# Tuning a minibinder against a PilZ domain-containing protein

The starting design is an 87-residue minibinder that lays its β-sheet across a helix of the target, a PilZ domain-containing protein, and reaches onto the strands beside it. All structures and outcomes here are computed predictions, and none comes from an assay.

Target sequence: MDEIQRLGELLTANQRHEEHKHQQFHTGLGQWQASILKLYEQIEIWLKPLTASGQIAVEYEPHLAQSKGYPDENSPFRTQRMTLTIAGRQVALIPDAMGPKGSVSISATGLSLHAQEQVSLSCVDATQGVQWMEKKRIGVKESEAVPFTADHFARQLQALVPGSPV

Starting binder: GRDVERREFRVDGFDVVMERYARDDDNGSIYELRLTDDRGRRWRANLILLVRRDDDGDRVYRIYIFIREEGEDDFYQVMLQLIERRR

In silico complex, binder last:
Amino acid sequence: MDEIQRLGELLTANQRHEEHKHQQFHTGLGQWQASILKLYEQIEIWLKPLTASGQIAVEYEPHLAQSKGYPDENSPFRTQRMTLTIAGRQVALIPDAMGPKGSVSISATGLSLHAQEQVSLSCVDATQGVQWMEKKRIGVKESEAVPFTADHFARQLQALVPGSPV
Amino acid sequence: GRDVERREFRVDGFDVVMERYARDDDNGSIYELRLTDDRGRRWRANLILLVRRDDDGDRVYRIYIFIREEGEDDFYQVMLQLIERRR
Repeated sequence: MDEIQRLGELLTANQRHEEHKHQQFHTGLGQWQASILKLYEQIEIWLKPLTASGQIAVEYEPHLAQSKGYPDENSPFRTQRMTLTIAGRQVALIPDAMGPKGSVSISATGLSLHAQEQVSLSCVDATQGVQWMEKKRIGVKESEAVPFTADHFARQLQALVPGSPV
Repeated sequence: GRDVERREFRVDGFDVVMERYARDDDNGSIYELRLTDDRGRRWRANLILLVRRDDDGDRVYRIYIFIREEGEDDFYQVMLQLIERRR
């Protein structure tokens, strides 16, 4: 056995390893894309009576999520941002770049009347499937995650309507 | 374990290689496409097929395509919706 044959074996093993990593990345990217789009469809379903009546407007725009290590022009994190218009106010759901292990995060703007409160949505790996959770942050203080449900979201939107009793 | 299915075909002047990376009948399918047009230009796309039933029981398909020419910095987005009426 010579060292050239050993080098060839190492190069082949490395090539297989890199191909596997490439395939894992693309699978995760697709799932990241699908999770975001599914959430938007769920929100559309929740809001259908109000969008059908024109009381809430829903708009989508192409969105390229920025990530370290990817220049914007070559970033693979292509998706949409969602903007809701309600009572003259805008709520935007803006996806963050895919995180470790394909994790999904969305920055929500306009859901809080407190300008410094940051609201984020994320998926939790649950045995019963995808569960969307919401966290709020002011400075370094972060709330416990709560389920992001139709009722929870509706209560937040109600708070944006001037003169709301809730 | 990943359910990868590869298909090759030609449509509208493109040679297409399509790989399915995930399949979930209730959650949709995720594809990566590589396309070569008649001028030899190469394109890449991610295709997301989502399937659900609405309140009327109609099946709603949404297809999102994020496509760019290799080497270009911009991408195109197409969304298609098909509604299959329940009988």

The binder's Tyr21, Ile30, Glu32, Ile48 and Leu50 follow the target helix from His26 to Lys38. Further along, its Arg52 and Arg62 form salt bridges with the target's Glu41 and Glu44. Binder residues Tyr64 and Phe66 span helix and strands, while Arg68, Phe75 and Gln77 lie against the strands.

## Round 1: I48T

Ile48, on the binder's fourth strand, rests against the target's Gln33, Ala34 and Leu37. With threonine in its place, binding is predicted to be impaired, and the starting design remains the current lead. The variant has no reliable docked structure. Threonine keeps the β-branch but is smaller and more polar, so it probably covers this patch less well.

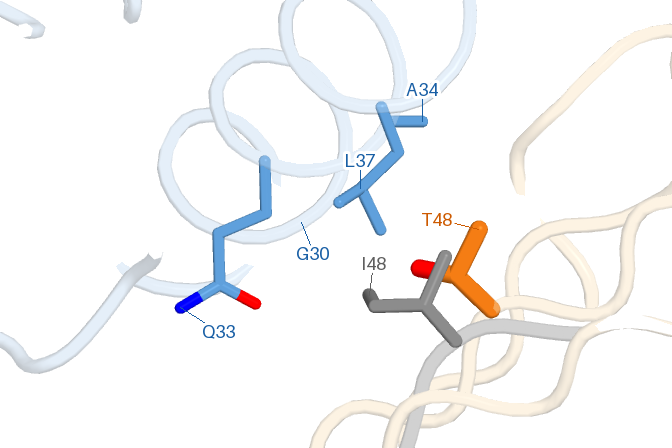
I48T, with the old side chain in gray, the new one in orange, and target residues Gly30, Gln33, Ala34 and Leu37 in blue. Here and below, any dashes link polar atoms that lie close in one sampled model; the text follows the consensus of the predictions, so the two can differ.

## Round 2: R52L

On the same strand, Arg52 pairs with the target's Glu41 and leans on Ile45. In our computational screen, R52L is predicted to weaken binding, so it is dropped. No dependable pose emerges, but leucine cannot form the salt bridge and may lack the reach for Ile45.

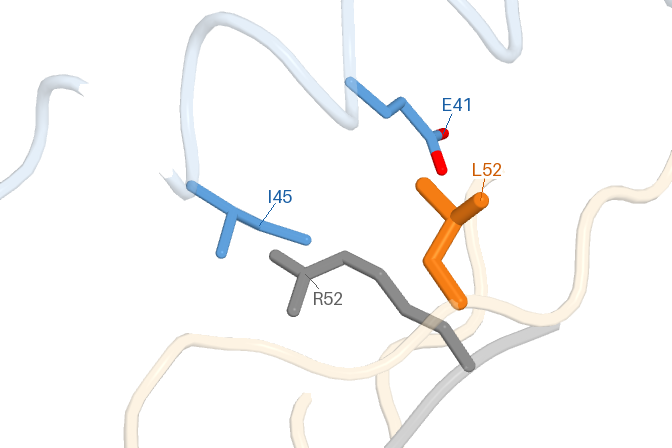
R52L laid onto the earlier design's pose, beside target residues Glu41 and Ile45.

## Round 3: G28A

Gly28, on the binder's third strand, has no consistent contact with the target. According to the structural model, G28A increases binding, and the variant becomes the current lead. Alanine only grazes the target's Lys38, but the binder's Asp25 gains a salt bridge to that lysine. Replacing a flexible glycine may steady the neighboring loop.

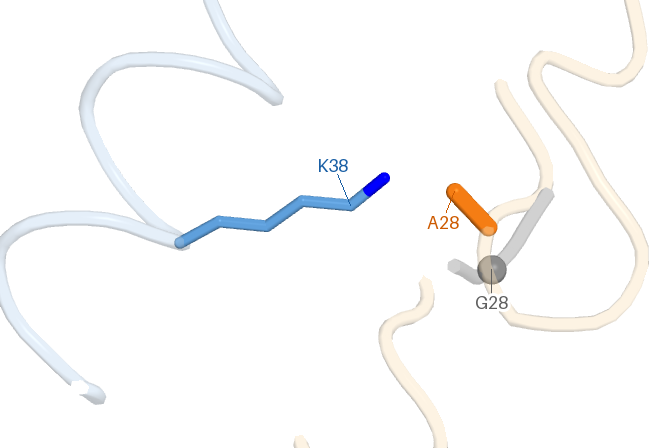
G28A beside the target's Lys38.

## Round 4: L50Q

Leu50, on the fourth strand, sits against the target's Leu37, Lys38 and Glu41. Predicted binding is severely impaired under L50Q, and leucine stays. The variant cannot be placed with confidence. A polar amide is probably a poor partner for Leu37 and the hydrocarbon stem of Lys38.

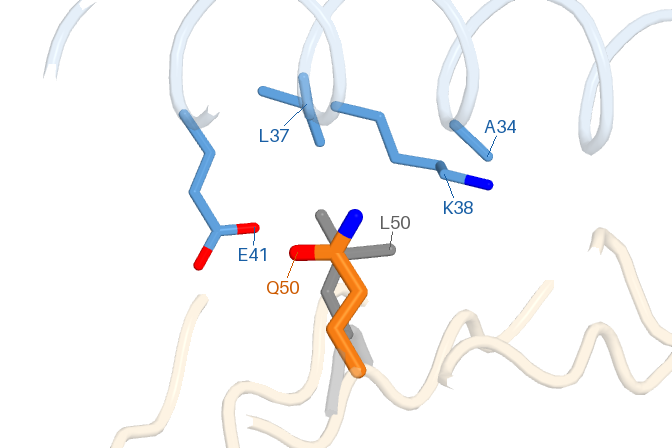
L50Q with target residues Ala34, Leu37, Lys38 and Glu41.

## Round 5: I48M

Methionine now replaces the binder's Ile48, which still touches the target's Gln33, Ala34 and Leu37. The replacement is predicted to weaken binding sharply and is discarded. There is no trustworthy pose to inspect, but hydrophobicity alone seems insufficient here. A flexible chain may pack less firmly than isoleucine or support the strand less well.

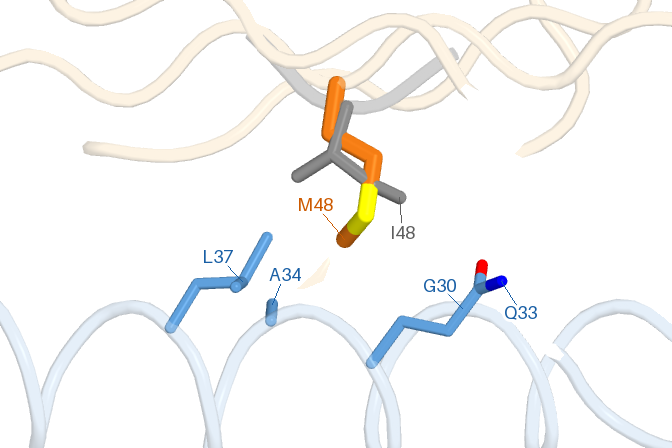
I48M with target residues Gly30, Gln33, Ala34 and Leu37.

## Round 6: I30F

Ile30, on the binder's third strand, lies over the target's Gly30 and Gln31. In the model, I30F increases binding, and it joins G28A in the current lead. The ring keeps both contacts and takes over the target's Ala34 from the binder's Ile48. Glycine leaves an open spot on a helix surface, which a broad ring plausibly covers better.

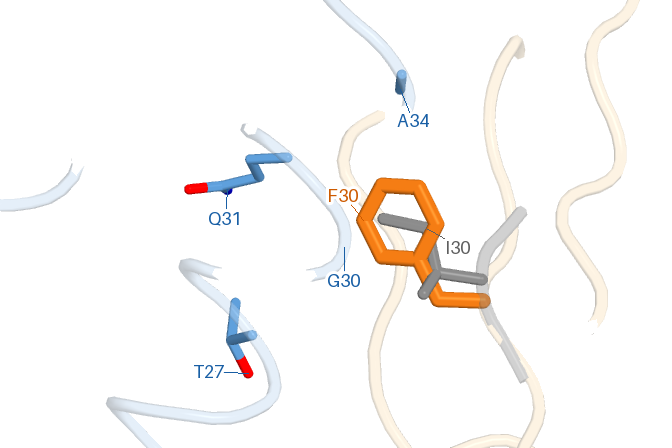
I30F with target residues Thr27, Gly30, Gln31 and Ala34.

## Round 7: R52V

Valine replaces the binder's Arg52, the partner of the target's Glu41 and Ile45. Binding is expected to be greatly impaired, so arginine is retained. The variant settles into no convincing pose. Together with R52L, this suggests that the position needs length, positive charge or both.

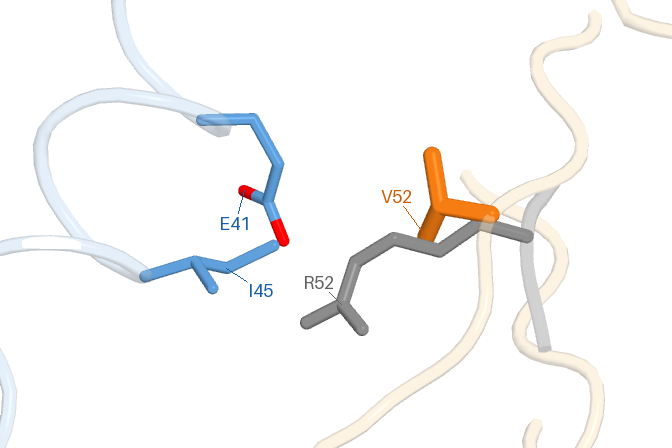
R52V with target residues Glu41 and Ile45.

## Round 8: F66A

Phe66, on the fifth strand, contacts the target's Thr79 in the current lead. The calculations predict much weaker binding for F66A, which is set aside. Its placement on the target is uncertain. The one steady contact hardly explains so large a loss, though removing the ring may leave a gap where the target's helix and strands meet.

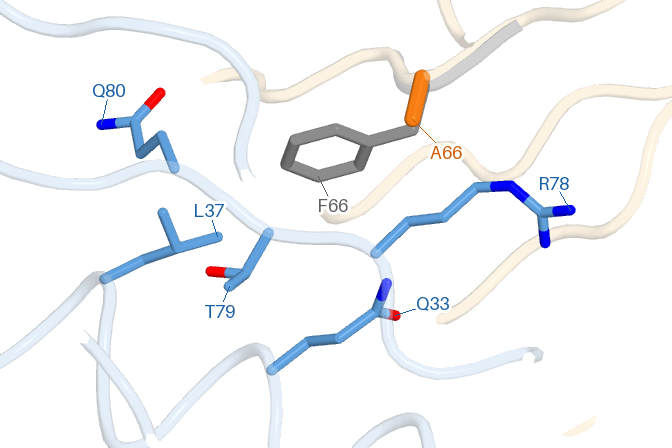
F66A laid onto the earlier design's pose, with target residues Gln33, Leu37, Arg78, Thr79 and Gln80.

## Round 9: R23I

Arg23 sits in a binder loop and makes no lasting target contact. According to the model, R23I greatly increases binding, and it enters the current lead.

Isoleucine settles against the target's Thr27 and Gly30. Nearby, the binder's Tyr21 gains a hydrogen bond to the target's His22, and the backbone of binder Ala22 gains one to Thr27. The binder's Phe30 trades Gln31 and Ala34 for the target's Leu29, while its Arg62 stops packing against Glu41. A compact nonpolar side chain probably lets the whole loop seat on the helix.

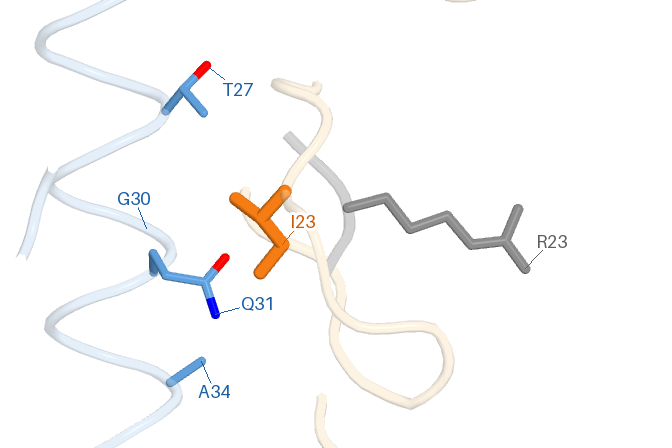
R23I, with the old binder laid onto the new pose, near target residues Thr27, Gly30, Gln31 and Ala34.

## Round 10: F30V

The binder's Phe30 now covers the target's His26, Leu29 and Gly30. Modelled binding is impaired under F30V, so phenylalanine stays. Valine reaches only Gly30, and the binder also loses Glu32's hydrogen bond to His26 and Phe66's contact with Leu37. Like isoleucine, valine seems too small to cover this stretch of helix.

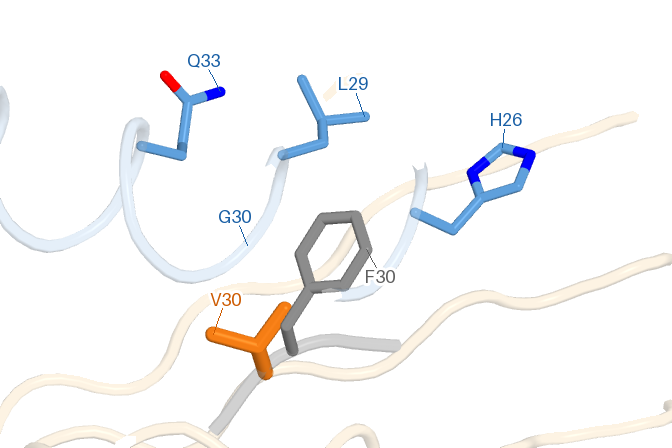
F30V with target residues His26, Leu29, Gly30 and Gln33.

## Round 11: I23D

Aspartate replaces the loop's Ile23, which rests on the target's Thr27 and Gly30. Our screen predicts weaker binding, and the current lead stands. Asp23 hydrogen-bonds to the target's Gln31 but gives up both packing contacts, and the binder's Phe30 slips from Leu29 back to Gln31 and Ala34. With both arginine and aspartate trailing isoleucine, nonpolar packing appears to suit this spot better than either charge.

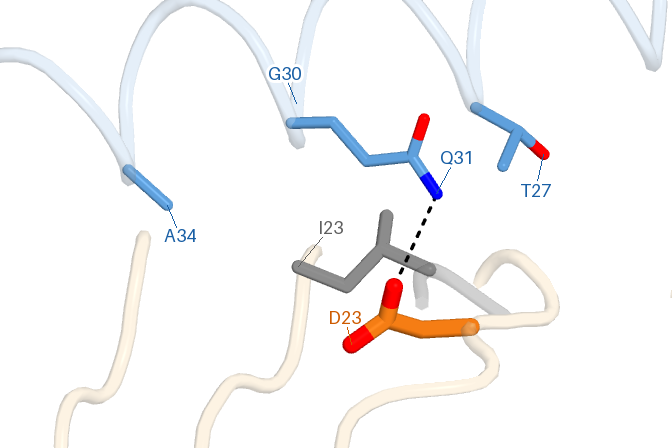
I23D with target residues Thr27, Gly30, Gln31 and Ala34.

## Round 12: I48Y

In the current lead, Ile48 touches the target's Gln33 and Leu37. The model has I48Y leaving binding essentially unaffected, and it is not carried forward. Tyrosine keeps both contacts and adds the target's Gly30. Elsewhere, the backbone of binder Asp73 gains a hydrogen bond to Arg78, while binder Tyr64 loses Gln80. A rigid ring may supply packing that threonine and methionine cannot, although those were tried in earlier leads.

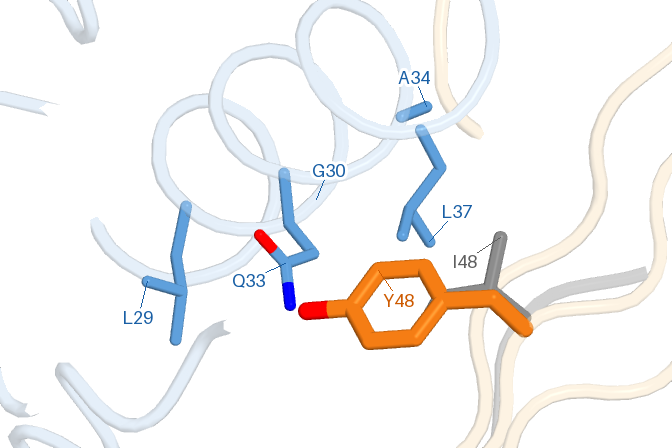
I48Y with target residues Leu29, Gly30, Gln33, Ala34 and Leu37.

## Round 13: I48W

Tryptophan replaces the same Ile48 over the target's Gln33 and Leu37. Predicted binding is roughly preserved, and isoleucine stays. The indole keeps those contacts, adds the target's Gly30 and Ala34, and hydrogen-bonds to the Gly30 backbone. However, the binder's Tyr64 loses Gln80 and its Phe66 loses Leu37, so the local gains may be offset next door.

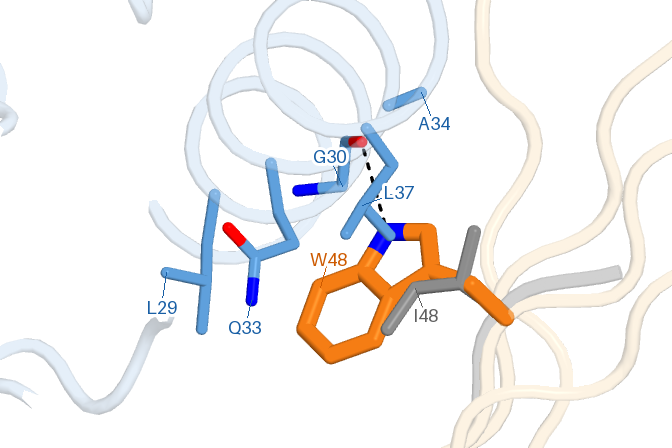
I48W with target residues Leu29, Gly30, Gln33, Ala34 and Leu37.

## Round 14: R68W

Arg68, on the binder's fifth strand, lies against the target's Arg78, bringing two positive charges together. R68W is predicted to strengthen binding and joins the current lead. Tryptophan keeps the contact, and the backbone of binder Asp73 gains a hydrogen bond to Arg78, though binder Gln77 loses one to Gln80. The likely benefit is relief of repulsion, with an aromatic face that suits arginine's flat, charged end.

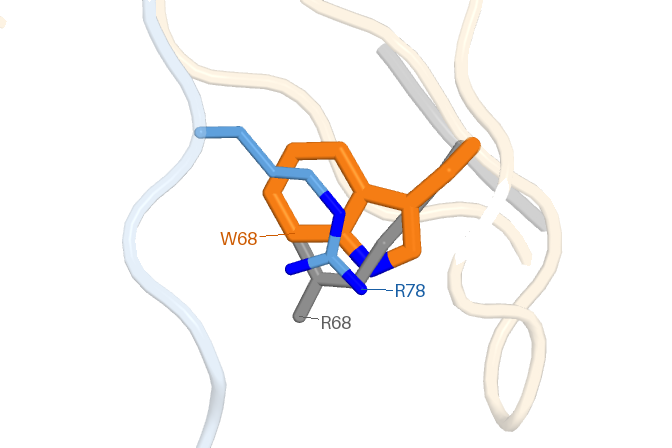
R68W beside the target's Arg78.

## Round 15: L50F

Phenylalanine replaces the binder's Leu50, which contacts the target's Leu37 and Lys38. According to the structural model, binding decreases, so leucine is kept. The ring adds the target's Ala34, and binder Tyr64 gains a hydrogen bond to Glu41. Meanwhile, the binder's Arg52 loses Ile45, and its Tyr64 and Phe66 both lose Gln80. Taken with L50Q, this suggests a site that needs a nonpolar side chain but has little room for extra bulk.

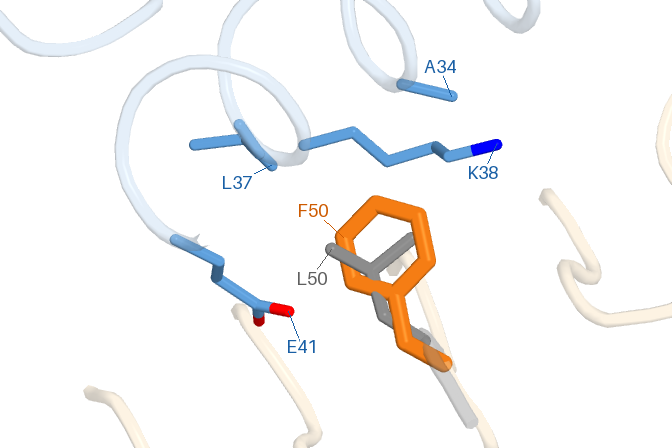
L50F with target residues Ala34, Leu37, Lys38 and Glu41.

## Round 16: Q77F

Gln77, on the sixth strand, meets the target's Pro62 and Gln80. Computed binding is about the same under Q77F, which is not adopted. Phenylalanine extends the contact to the target's Tyr60 and Glu61, but the binder's Tyr64 loses Gln80, perhaps cancelling the gain.

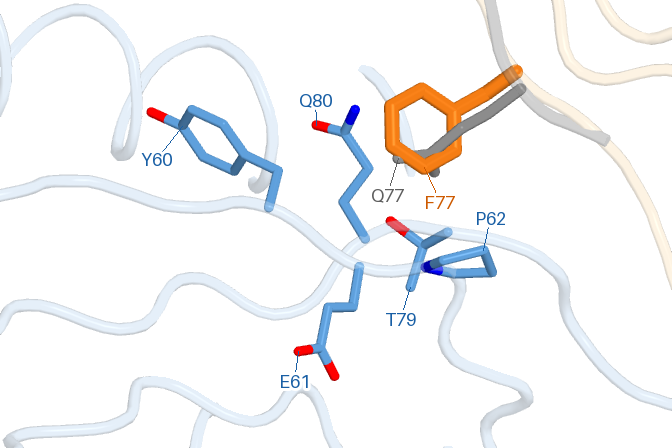
Q77F with target residues Tyr60, Glu61, Pro62, Thr79 and Gln80.

## Round 17: V4Q

Val4, in a loop near the binder's N-terminus, touches the target's Gln23. V4Q is predicted to leave binding largely unchanged, and valine stays. Glutamine swaps the packing for a hydrogen bond to Gln23, probably an even trade at the rim, where water competes for such bonds.

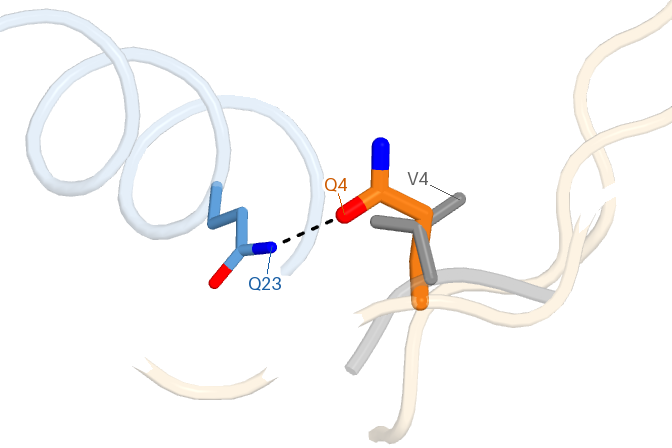
V4Q beside the target's Gln23.

## The final design and what the target wants

The best design overall carries R23I, G28A, I30F and R68W, and is predicted to bind far better than the start, with a confidently modelled interface.

Final binder: GRDVERREFRVDGFDVVMERYAIDDDNASFYELRLTDDRGRRWRANLILLVRRDDDGDRVYRIYIFIWEEGEDDFYQVMLQLIERRR

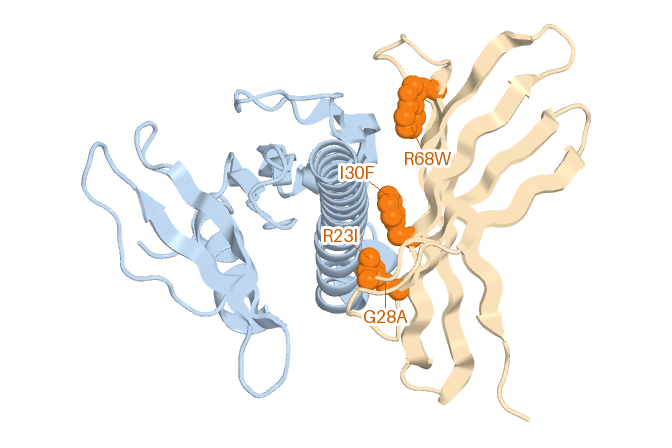
The final complex, with the target in pale blue, the binder in pale orange and the side chains that differ from the start as orange spheres.

The predictions favor nonpolar cover for the target helix around Thr27 and Gly30, with isoleucine at binder position 23 and phenylalanine at 30. Alanine is preferred to glycine at 28, possibly because it helps the binder's Asp25 meet Lys38. Around the target's Leu37, they favor leucine at binder position 50, the phenylalanine ring at 66, and isoleucine at 48, where tyrosine and tryptophan do about as well.

Opposite the target's Arg78, they favor tryptophan over another positive charge at binder position 68. Near the acidic Glu41 and Glu44, they favor keeping arginine at 52, although in the final model it rests on Ile45 and the binder's Arg62, never varied, supplies both salt bridges.

The predictions argue against charge at binder position 23, smaller side chains at 30 or 66, threonine or methionine at 48, polarity or extra bulk at 50, and short nonpolar residues at 52. Extra contacts at 48 or 77 bring no predicted gain when neighboring residues lose theirs, so judge each replacement by the whole interface.